# Editing a helical minibinder against a Limnohabitans repeat protein

The target was a tetratricopeptide repeat protein from Limnohabitans sp., or possibly one domain of it. The binder was a helical miniprotein of 78 residues.

Target sequence: MAQAESVISLAKAWALANRGEVAAATEMCDTLIRHQPLDADVRYLYAVLLLASGLTDKARETLRHVLYLDPQFAVAYAMLMDVEMCAHDADAALKACKQGLKALSTQPDNQPVPYFKATTFQEFRLHLQQQIDSLSQERHMHDR

Starting binder sequence: MESVFEFLLKARKKDPELGKAFLLALLFIIRKSASDEEFREVIEQFKEFYEKYKAEGDDESAEQAKEAIEDMEELLEQ

A model of the two together, with the target as the first chain:
Amino acid sequence: MAQAESVISLAKAWALANRGEVAAATEMCDTLIRHQPLDADVRYLYAVLLLASGLTDKARETLRHVLYLDPQFAVAYAMLMDVEMCAHDADAALKACKQGLKALSTQPDNQPVPYFKATTFQEFRLHLQQQIDSLSQERHMHDR
Amino acid sequence: MESVFEFLLKARKKDPELGKAFLLALLFIIRKSASDEEFREVIEQFKEFYEKYKAEGDDESAEQAKEAIEDMEELLEQ
């Protein structure tokens, strides 16, 4: 029973991270990952912790792993897109947007996106498309 | 070193809708794996954030902490 390691839990790792105890939170996340290696949720928390710690390269790697484990993890596409835009890597941001749009294309338009308050898949895909259009227009301007 | 909540507050300033979603996803994930008692401890941590930002005069951050508390209380009652 994974929850039987209750001394080590997502709630405890979260609490440590929010106290600034990053090393302890990271160790706890590493332990949770070893016990739940196929759990995208644990990796999502780890990725956010890595970003808050400024470990952007490792966070990207972790977010890609989240998406490998759960290609329908909509919020992880958004976070990867944000990470790449903050890094000024328009090609990588564009790739993340296109991957998200493609992976989420089968979701019903009116169905709420998990973890998004009052946002449907139609609205989320529109947001991704708007980002694609914006990033593609920038590339078109540099076509000369 | 900033806390994870402080990091997410910055994301919310840049893109309010996405920043809110990033935090809500974490709260939902924690709710799925936490006992009621563990989750109440997380709520108490956010009450501490609220009091901290309120005392600092950062009303916007205090309001985001309050909103998170309300979301967590709803998750706890499910």

The site lay mostly on the target's helices. It ran from Ala11, Trp14 and Asn18, across Tyr44, Leu45 and Val48, to Val75, Ala78 and Asp82, with Tyr115 and Phe116 on an adjoining loop. The binder laid its second helix along this surface, flanked by its first and third.

Every structure and every verdict on binding here came from computation, not experiment. Each trial was made on the best design so far, called the working design, and compared with it.

## 1. Ala34Trp

Replacing Ala34, in a binder loop, with tryptophan made the modelled interaction far weaker. The alanine had only grazed target Ala11, and with tryptophan the binder could no longer be placed with confidence. The large indole ring may have found no room beside the target's helix, but without a reliable complex that remained a guess. The starting sequence stayed as the working design.

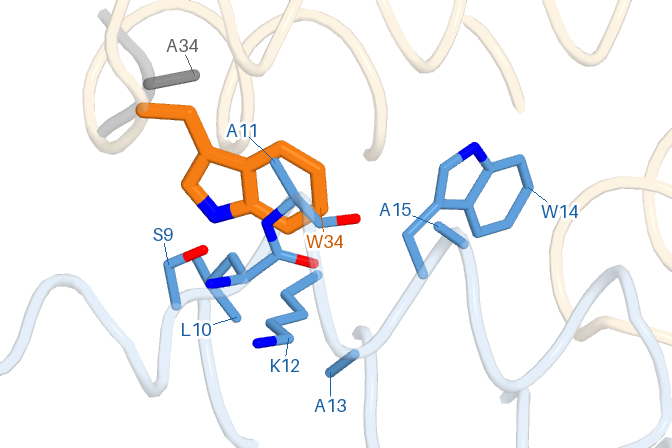
Ala34Trp, laid onto the earlier design's pose near target Ala11, with the old side chain in gray, the new one in orange and target residues in blue. The close-ups each come from a single predicted structure, whose polar contacts are dashed; a bond that most other predictions lack is treated as absent in the text.

## 2. Glu17Phe

With phenylalanine in place of Glu17 on the binder's second helix, the modelled interaction grew stronger. The glutamate had made a hydrogen bond to target Thr119. Phenylalanine gave that up and nestled against target Phe116, Thr119, Phe124 and His127, while binder Leu24 also came to rest on Phe116. This corner of the target was rich in rings, and covering them with another ring was probably worth more than the lost polar contact. Phe17 entered the working design.

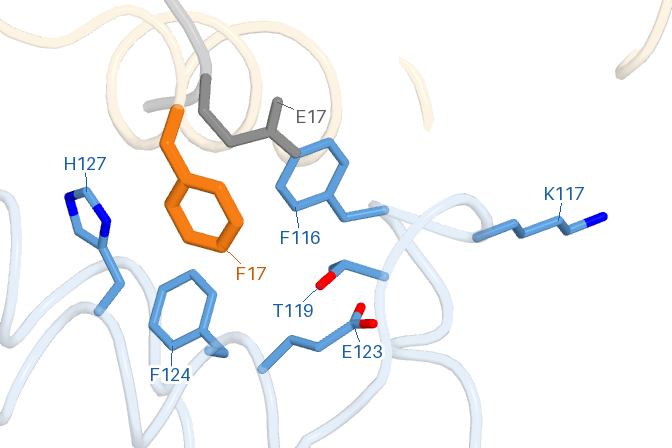
Glu17Phe among target Phe116, Thr119, Phe124 and His127.

## 3. Ala11Lys and Leu26Val

Ala11Lys on the binder's first helix and Leu26Val on its second together strengthened the modelled interaction. Binder Ala11 had had no lasting contact, whereas the longer, positively charged lysine lay against target Asp82 and formed a salt bridge with it. Val26 retained the leucine's contacts with target Trp14, Tyr44 and Leu45 but fell short of Val48. Nearby, binder Leu8 picked up target Val48 as binder Phe7 lost it.

The new charge pair was a plausible source of the gain, as was a better fit around the smaller valine. Neither edit was tested alone, and both were carried forward.

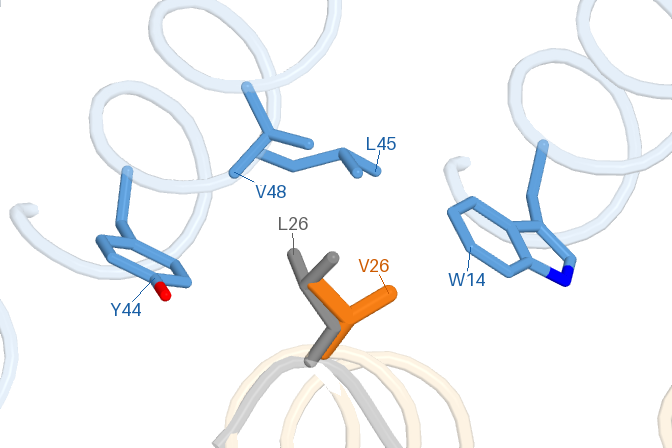
Leu26Val beside target Trp14, Tyr44, Leu45 and Val48.

## 4. Phe7Ile

Phe7Ile, on the binder's first helix, left the modelled interaction about the same. The phenylalanine had covered target Leu51 and Ala52, and the shorter, branched isoleucine reached only Ala52. The ring's contact with Leu51 therefore seemed dispensable, although small shifts elsewhere could have offset its loss. The working design kept Phe7.

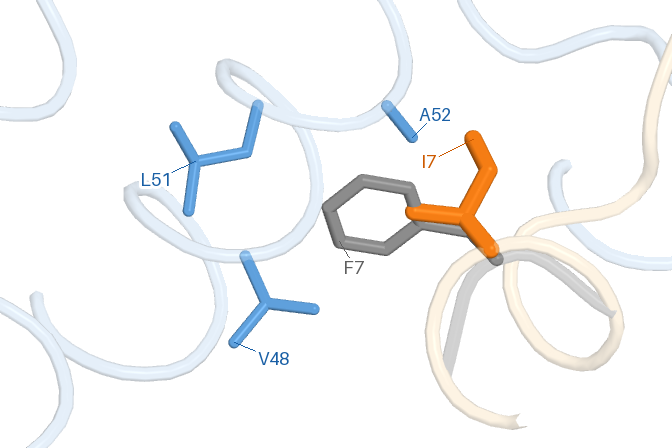
Phe7Ile near target Val48, Leu51 and Ala52.

## 5. Glu38Asp and Phe49Met

When Glu38Asp and Phe49Met were made together on the binder's third helix, the modelled interaction weakened. Position 38 traded a hydrogen bond with target Ser9 for packing and a salt bridge with target Lys12. Phe49 had rested on target Asn18, but methionine found no consistent partner.

Another salt bridge appeared between binder Glu41 and target Arg19, so added charge pairs were no guarantee of improvement. Losing the flat ring over Asn18 may have been the cost, though the paired edits could not be separated. Both were dropped.

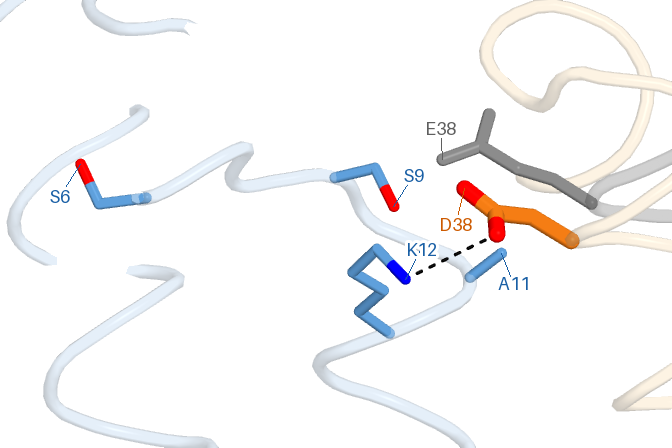
Glu38Asp near target Ser6, Ser9, Ala11 and Lys12.

## 6. Ala21Met and Phe28Tyr

The pair Ala21Met and Phe28Tyr, both on the binder's second helix, made no real difference to the modelled interaction. Methionine kept the alanine's contact with target Phe116 and extended to Thr119 and Phe124. Tyr28 lay on target Tyr115, as the phenylalanine had.

Meanwhile, binder Phe17 lost target Phe116 and binder Leu18 lost target Phe124. The methionine may simply have taken over surface that its neighbours already covered. Neither edit was retained.

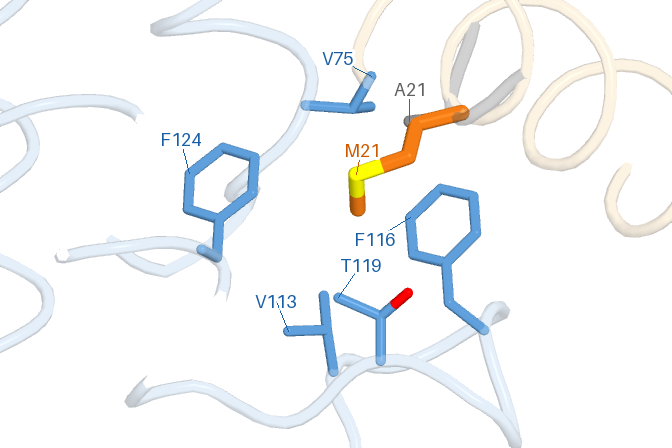
Ala21Met near target Val75, Phe116, Thr119 and Phe124.

## 7. Phe22Ala

Cutting Phe22 down to alanine in the binder's second helix left the modelled interaction essentially unchanged. The ring had touched target Val75, Ala78 and Met79. Alanine held on to Met79 and to the backbone hydrogen bond with target Tyr44, which did not require a ring.

Binder Leu18 gained contacts with target Met79 and Asp82, perhaps making up for some of the missing bulk. Still, binder Leu8 lost target Trp14 and binder Lys14 lost its salt bridge, so the contacts did not fully explain the tolerance. Phe22 stayed.

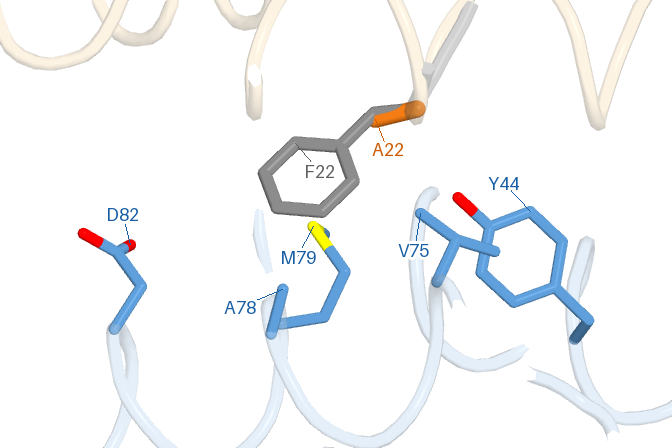
Phe22Ala beside target Tyr44, Val75, Ala78, Met79 and Asp82.

## 8. Ala25Gly and Phe49Tyr

A weaker modelled interaction followed from combining Ala25Gly, on the binder's second helix, with Phe49Tyr, on its third. The alanine's methyl group had sat among target Tyr44, Val75 and Tyr115, while glycine merely brushed the tyrosines. Tyr49 stayed against target Asn18 and added a hydrogen bond to its backbone. The salt bridge from binder Lys14 to target Asp82 disappeared.

Glycine was the likelier culprit, since it removed packing and tends to destabilize helices, but its effect was not isolated. The working design took neither edit.

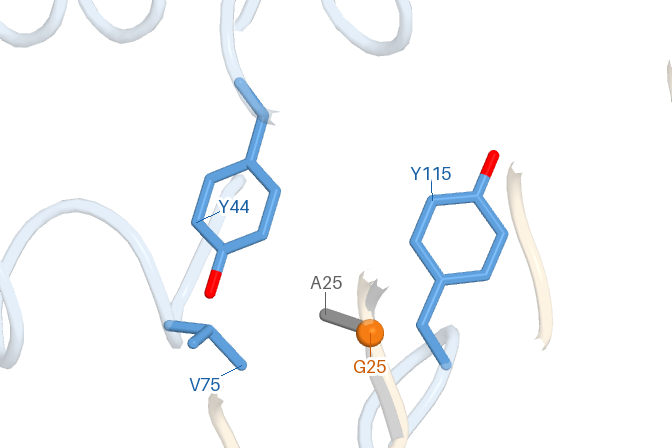
Ala25Gly among target Tyr44, Val75 and Tyr115.

## 9. Phe17Tyr

Returning to position 17 on the binder's second helix, Phe17Tyr held the modelled interaction about level. Tyrosine preserved the packing on target Phe116, Thr119, Phe124 and His127, and added hydrogen bonds to Thr119 and the backbone of Phe124. Those bonds may only have repaid the cost of taking the hydroxyl out of water. Across glutamate, phenylalanine and tyrosine, the ring appeared to be what mattered. Phe17 remained.

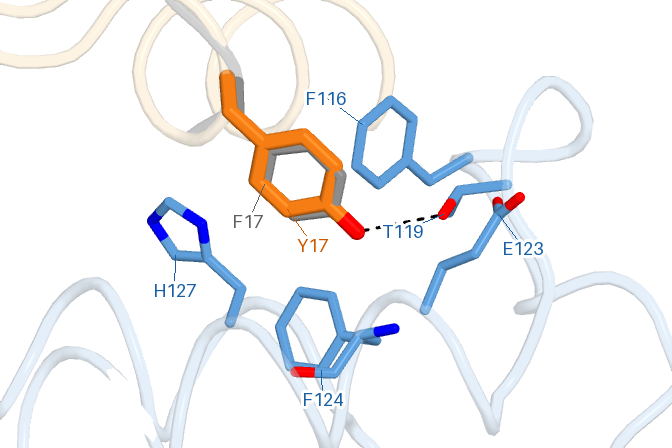
Phe17Tyr among target Phe116, Thr119, Phe124 and His127.

## 10. Ala25Ser

The modelled interaction was neither stronger nor weaker with Ala25Ser on the binder's second helix. Serine maintained the packing against target Tyr44, Val75 and Tyr115. It also hydrogen bonded to Tyr44 and made a backbone-to-backbone bond with Tyr115.

However, binder Phe22 lost its own hydrogen bond to target Tyr44, so the change looked partly like an exchange of partners. A small side chain, polar or not, seemed enough to fill this space. Ala25 was kept.

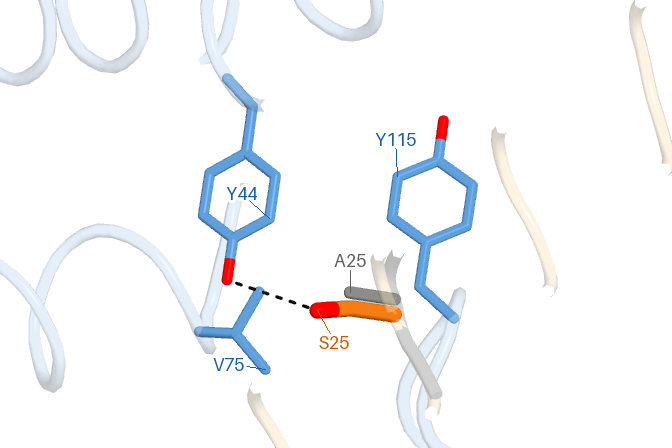
Ala25Ser among target Tyr44, Val75 and Tyr115.

## 11. Phe7Met

Methionine in place of Phe7, on the binder's first helix, gave much the same modelled interaction. The flexible side chain reached both target Leu51 and Ala52, as the ring had. Together with the isoleucine result, this suggested that the patch accepted hydrophobic side chains of several shapes. The working design was unchanged.

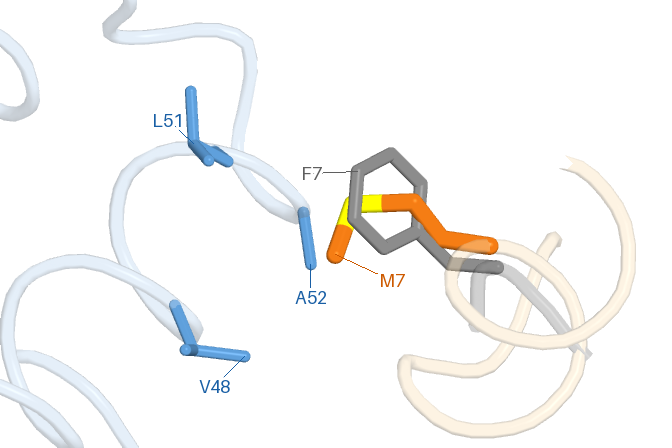
Phe7Met near target Val48, Leu51 and Ala52.

## 12. Leu8Tyr

Leu8Tyr, one residue further along the binder's first helix, weakened the modelled interaction. Leucine had been tucked against target Trp14 and Val48, but tyrosine made no persistent contact. Binder Val4 also came away from target Asn18, Leu49 and Ala52. The longer, rigid side chain with its polar tip probably did not fit the leucine's space and unsettled the start of the helix. Leu8 was retained.

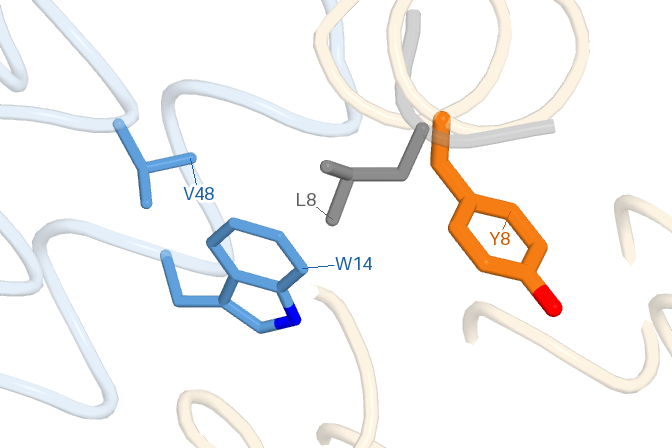
Leu8Tyr near target Trp14 and Val48.

## 13. Lys14Arg

Swapping Lys14 for arginine on the binder's first helix produced no clear change in the modelled interaction. Each residue formed a salt bridge with target Asp82, and the surrounding contacts held steady. Either positive group apparently served, with no benefit from arginine's broader head. Lys14 stayed in the working design.

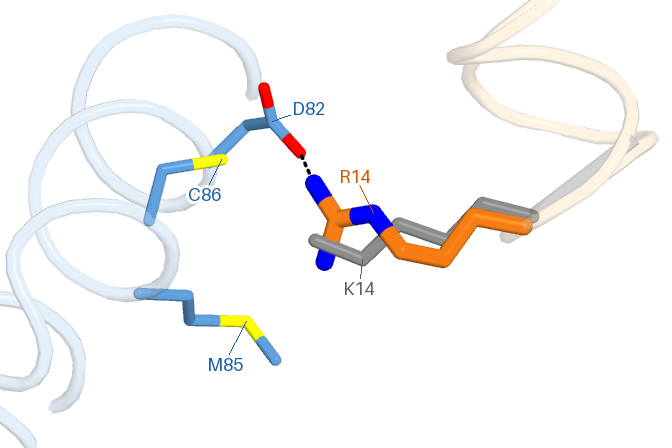
Lys14Arg near target Asp82, Met85 and Cys86.

## 14. Gln45Arg

With Gln45Arg on the binder's third helix, the modelled interaction became weaker. Glutamine had lain against target Ala15 and Asn18 and hydrogen bonded to the backbone of Ala15. Arginine kept only a glancing contact with Asn18. Binder Phe5 also lost its backbone hydrogen bond to that asparagine, and binder Lys14 lost its salt bridge.

The neutral amide seemed better sized for this spot, and a positive charge near target Arg19 may have been unwelcome. The edit was discarded.

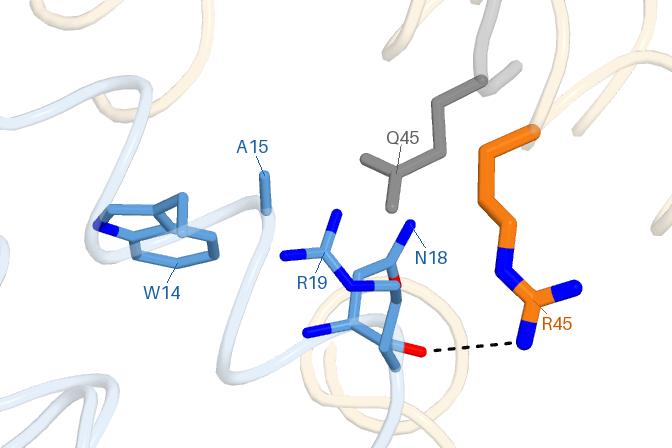
Gln45Arg near target Trp14, Ala15, Asn18 and Arg19.

## 15. Glu38Ser

Glu38Ser, on the binder's third helix, barely moved the modelled interaction. The glutamate's hydrogen bond to target Ser9 vanished, and serine only skimmed target Ala11. That bond thus appeared to contribute little. This pointed more towards Phe49Met as the problem in trial 5, though a penalty specific to aspartate could not be excluded. Glu38 remained.

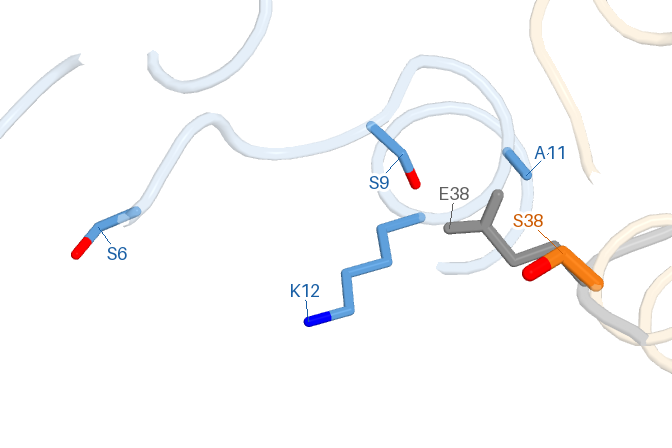
Glu38Ser near target Ser6, Ser9, Ala11 and Lys12.

## 16. Phe46Tyr

The modelled interaction strengthened when Phe46, on the binder's third helix, became tyrosine. Phenylalanine had simply leaned on target Trp14. Tyrosine hydrogen bonded to both Trp14 and Asn18 and packed against the latter. Binder Gln45 gained a hydrogen bond to Asn18 too, and binder Ile30 reached target Leu45, although binder Phe5 lost its backbone bond to Asn18.

A hydroxyl can both donate and accept hydrogen bonds, which probably suited a position beside an indole and an amide. Tyr46 joined the working design.

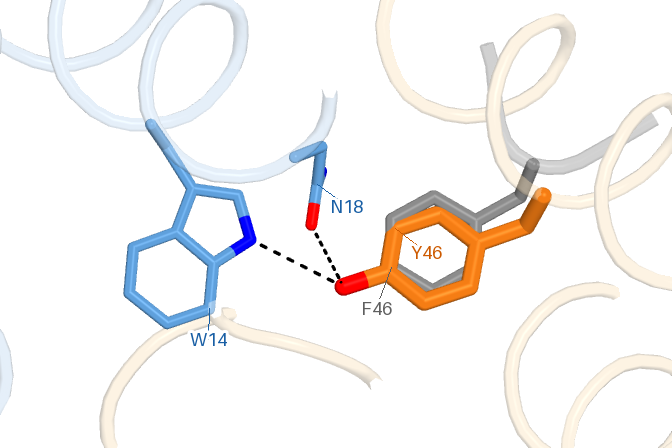
Phe46Tyr beside target Trp14 and Asn18.

## The resulting design

The best design overall carried Ala11Lys, Glu17Phe, Leu26Val and Phe46Tyr. Its modelled interaction was far stronger than that of the start, and its interface was predicted with confidence.

Final binder sequence: MESVFEFLLKKRKKDPFLGKAFLLAVLFIIRKSASDEEFREVIEQYKEFYEKYKAEGDDESAEQAKEAIEDMEELLEQ

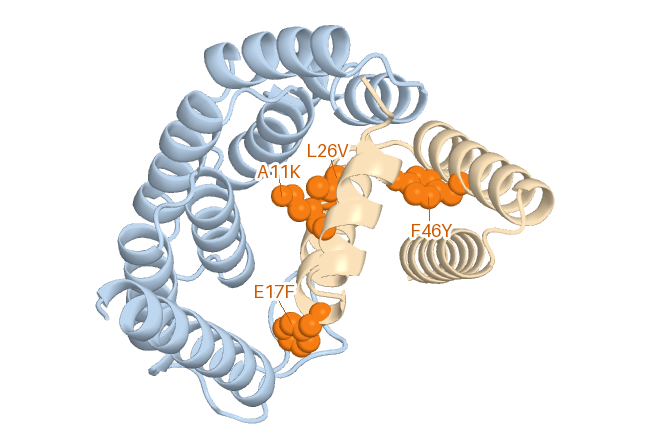
The whole final complex, with the target in pale blue, the binder in pale orange and the side chains that differ from the start as orange spheres.

## What this target wants from a binder

The predictions favored a hydrophobic centre, with binder Leu8, Val26 and Ile30 around target Trp14, and a small alanine or serine at binder position 25 against target Tyr44 and Val75. They favored an aromatic ring at position 17, facing target Phe116, Phe124 and His127. Near target Asn18 they preferred well-placed neutral polar groups, namely binder Gln45 and Tyr46. Positive side chains at binder positions 11 and 14 paired with target Asp82, although Lys11 earned its place only in company with Val26.

Binder positions 7, 22 and 38 tolerated the single edits tried, and extra hydrogen bonds or salt bridges did not reliably help. The predictions argued against tryptophan at binder position 34, tyrosine at 8 and arginine at 45. Less certainly, because each came in a pair, they also discouraged glycine at 25 and removing the ring at 49.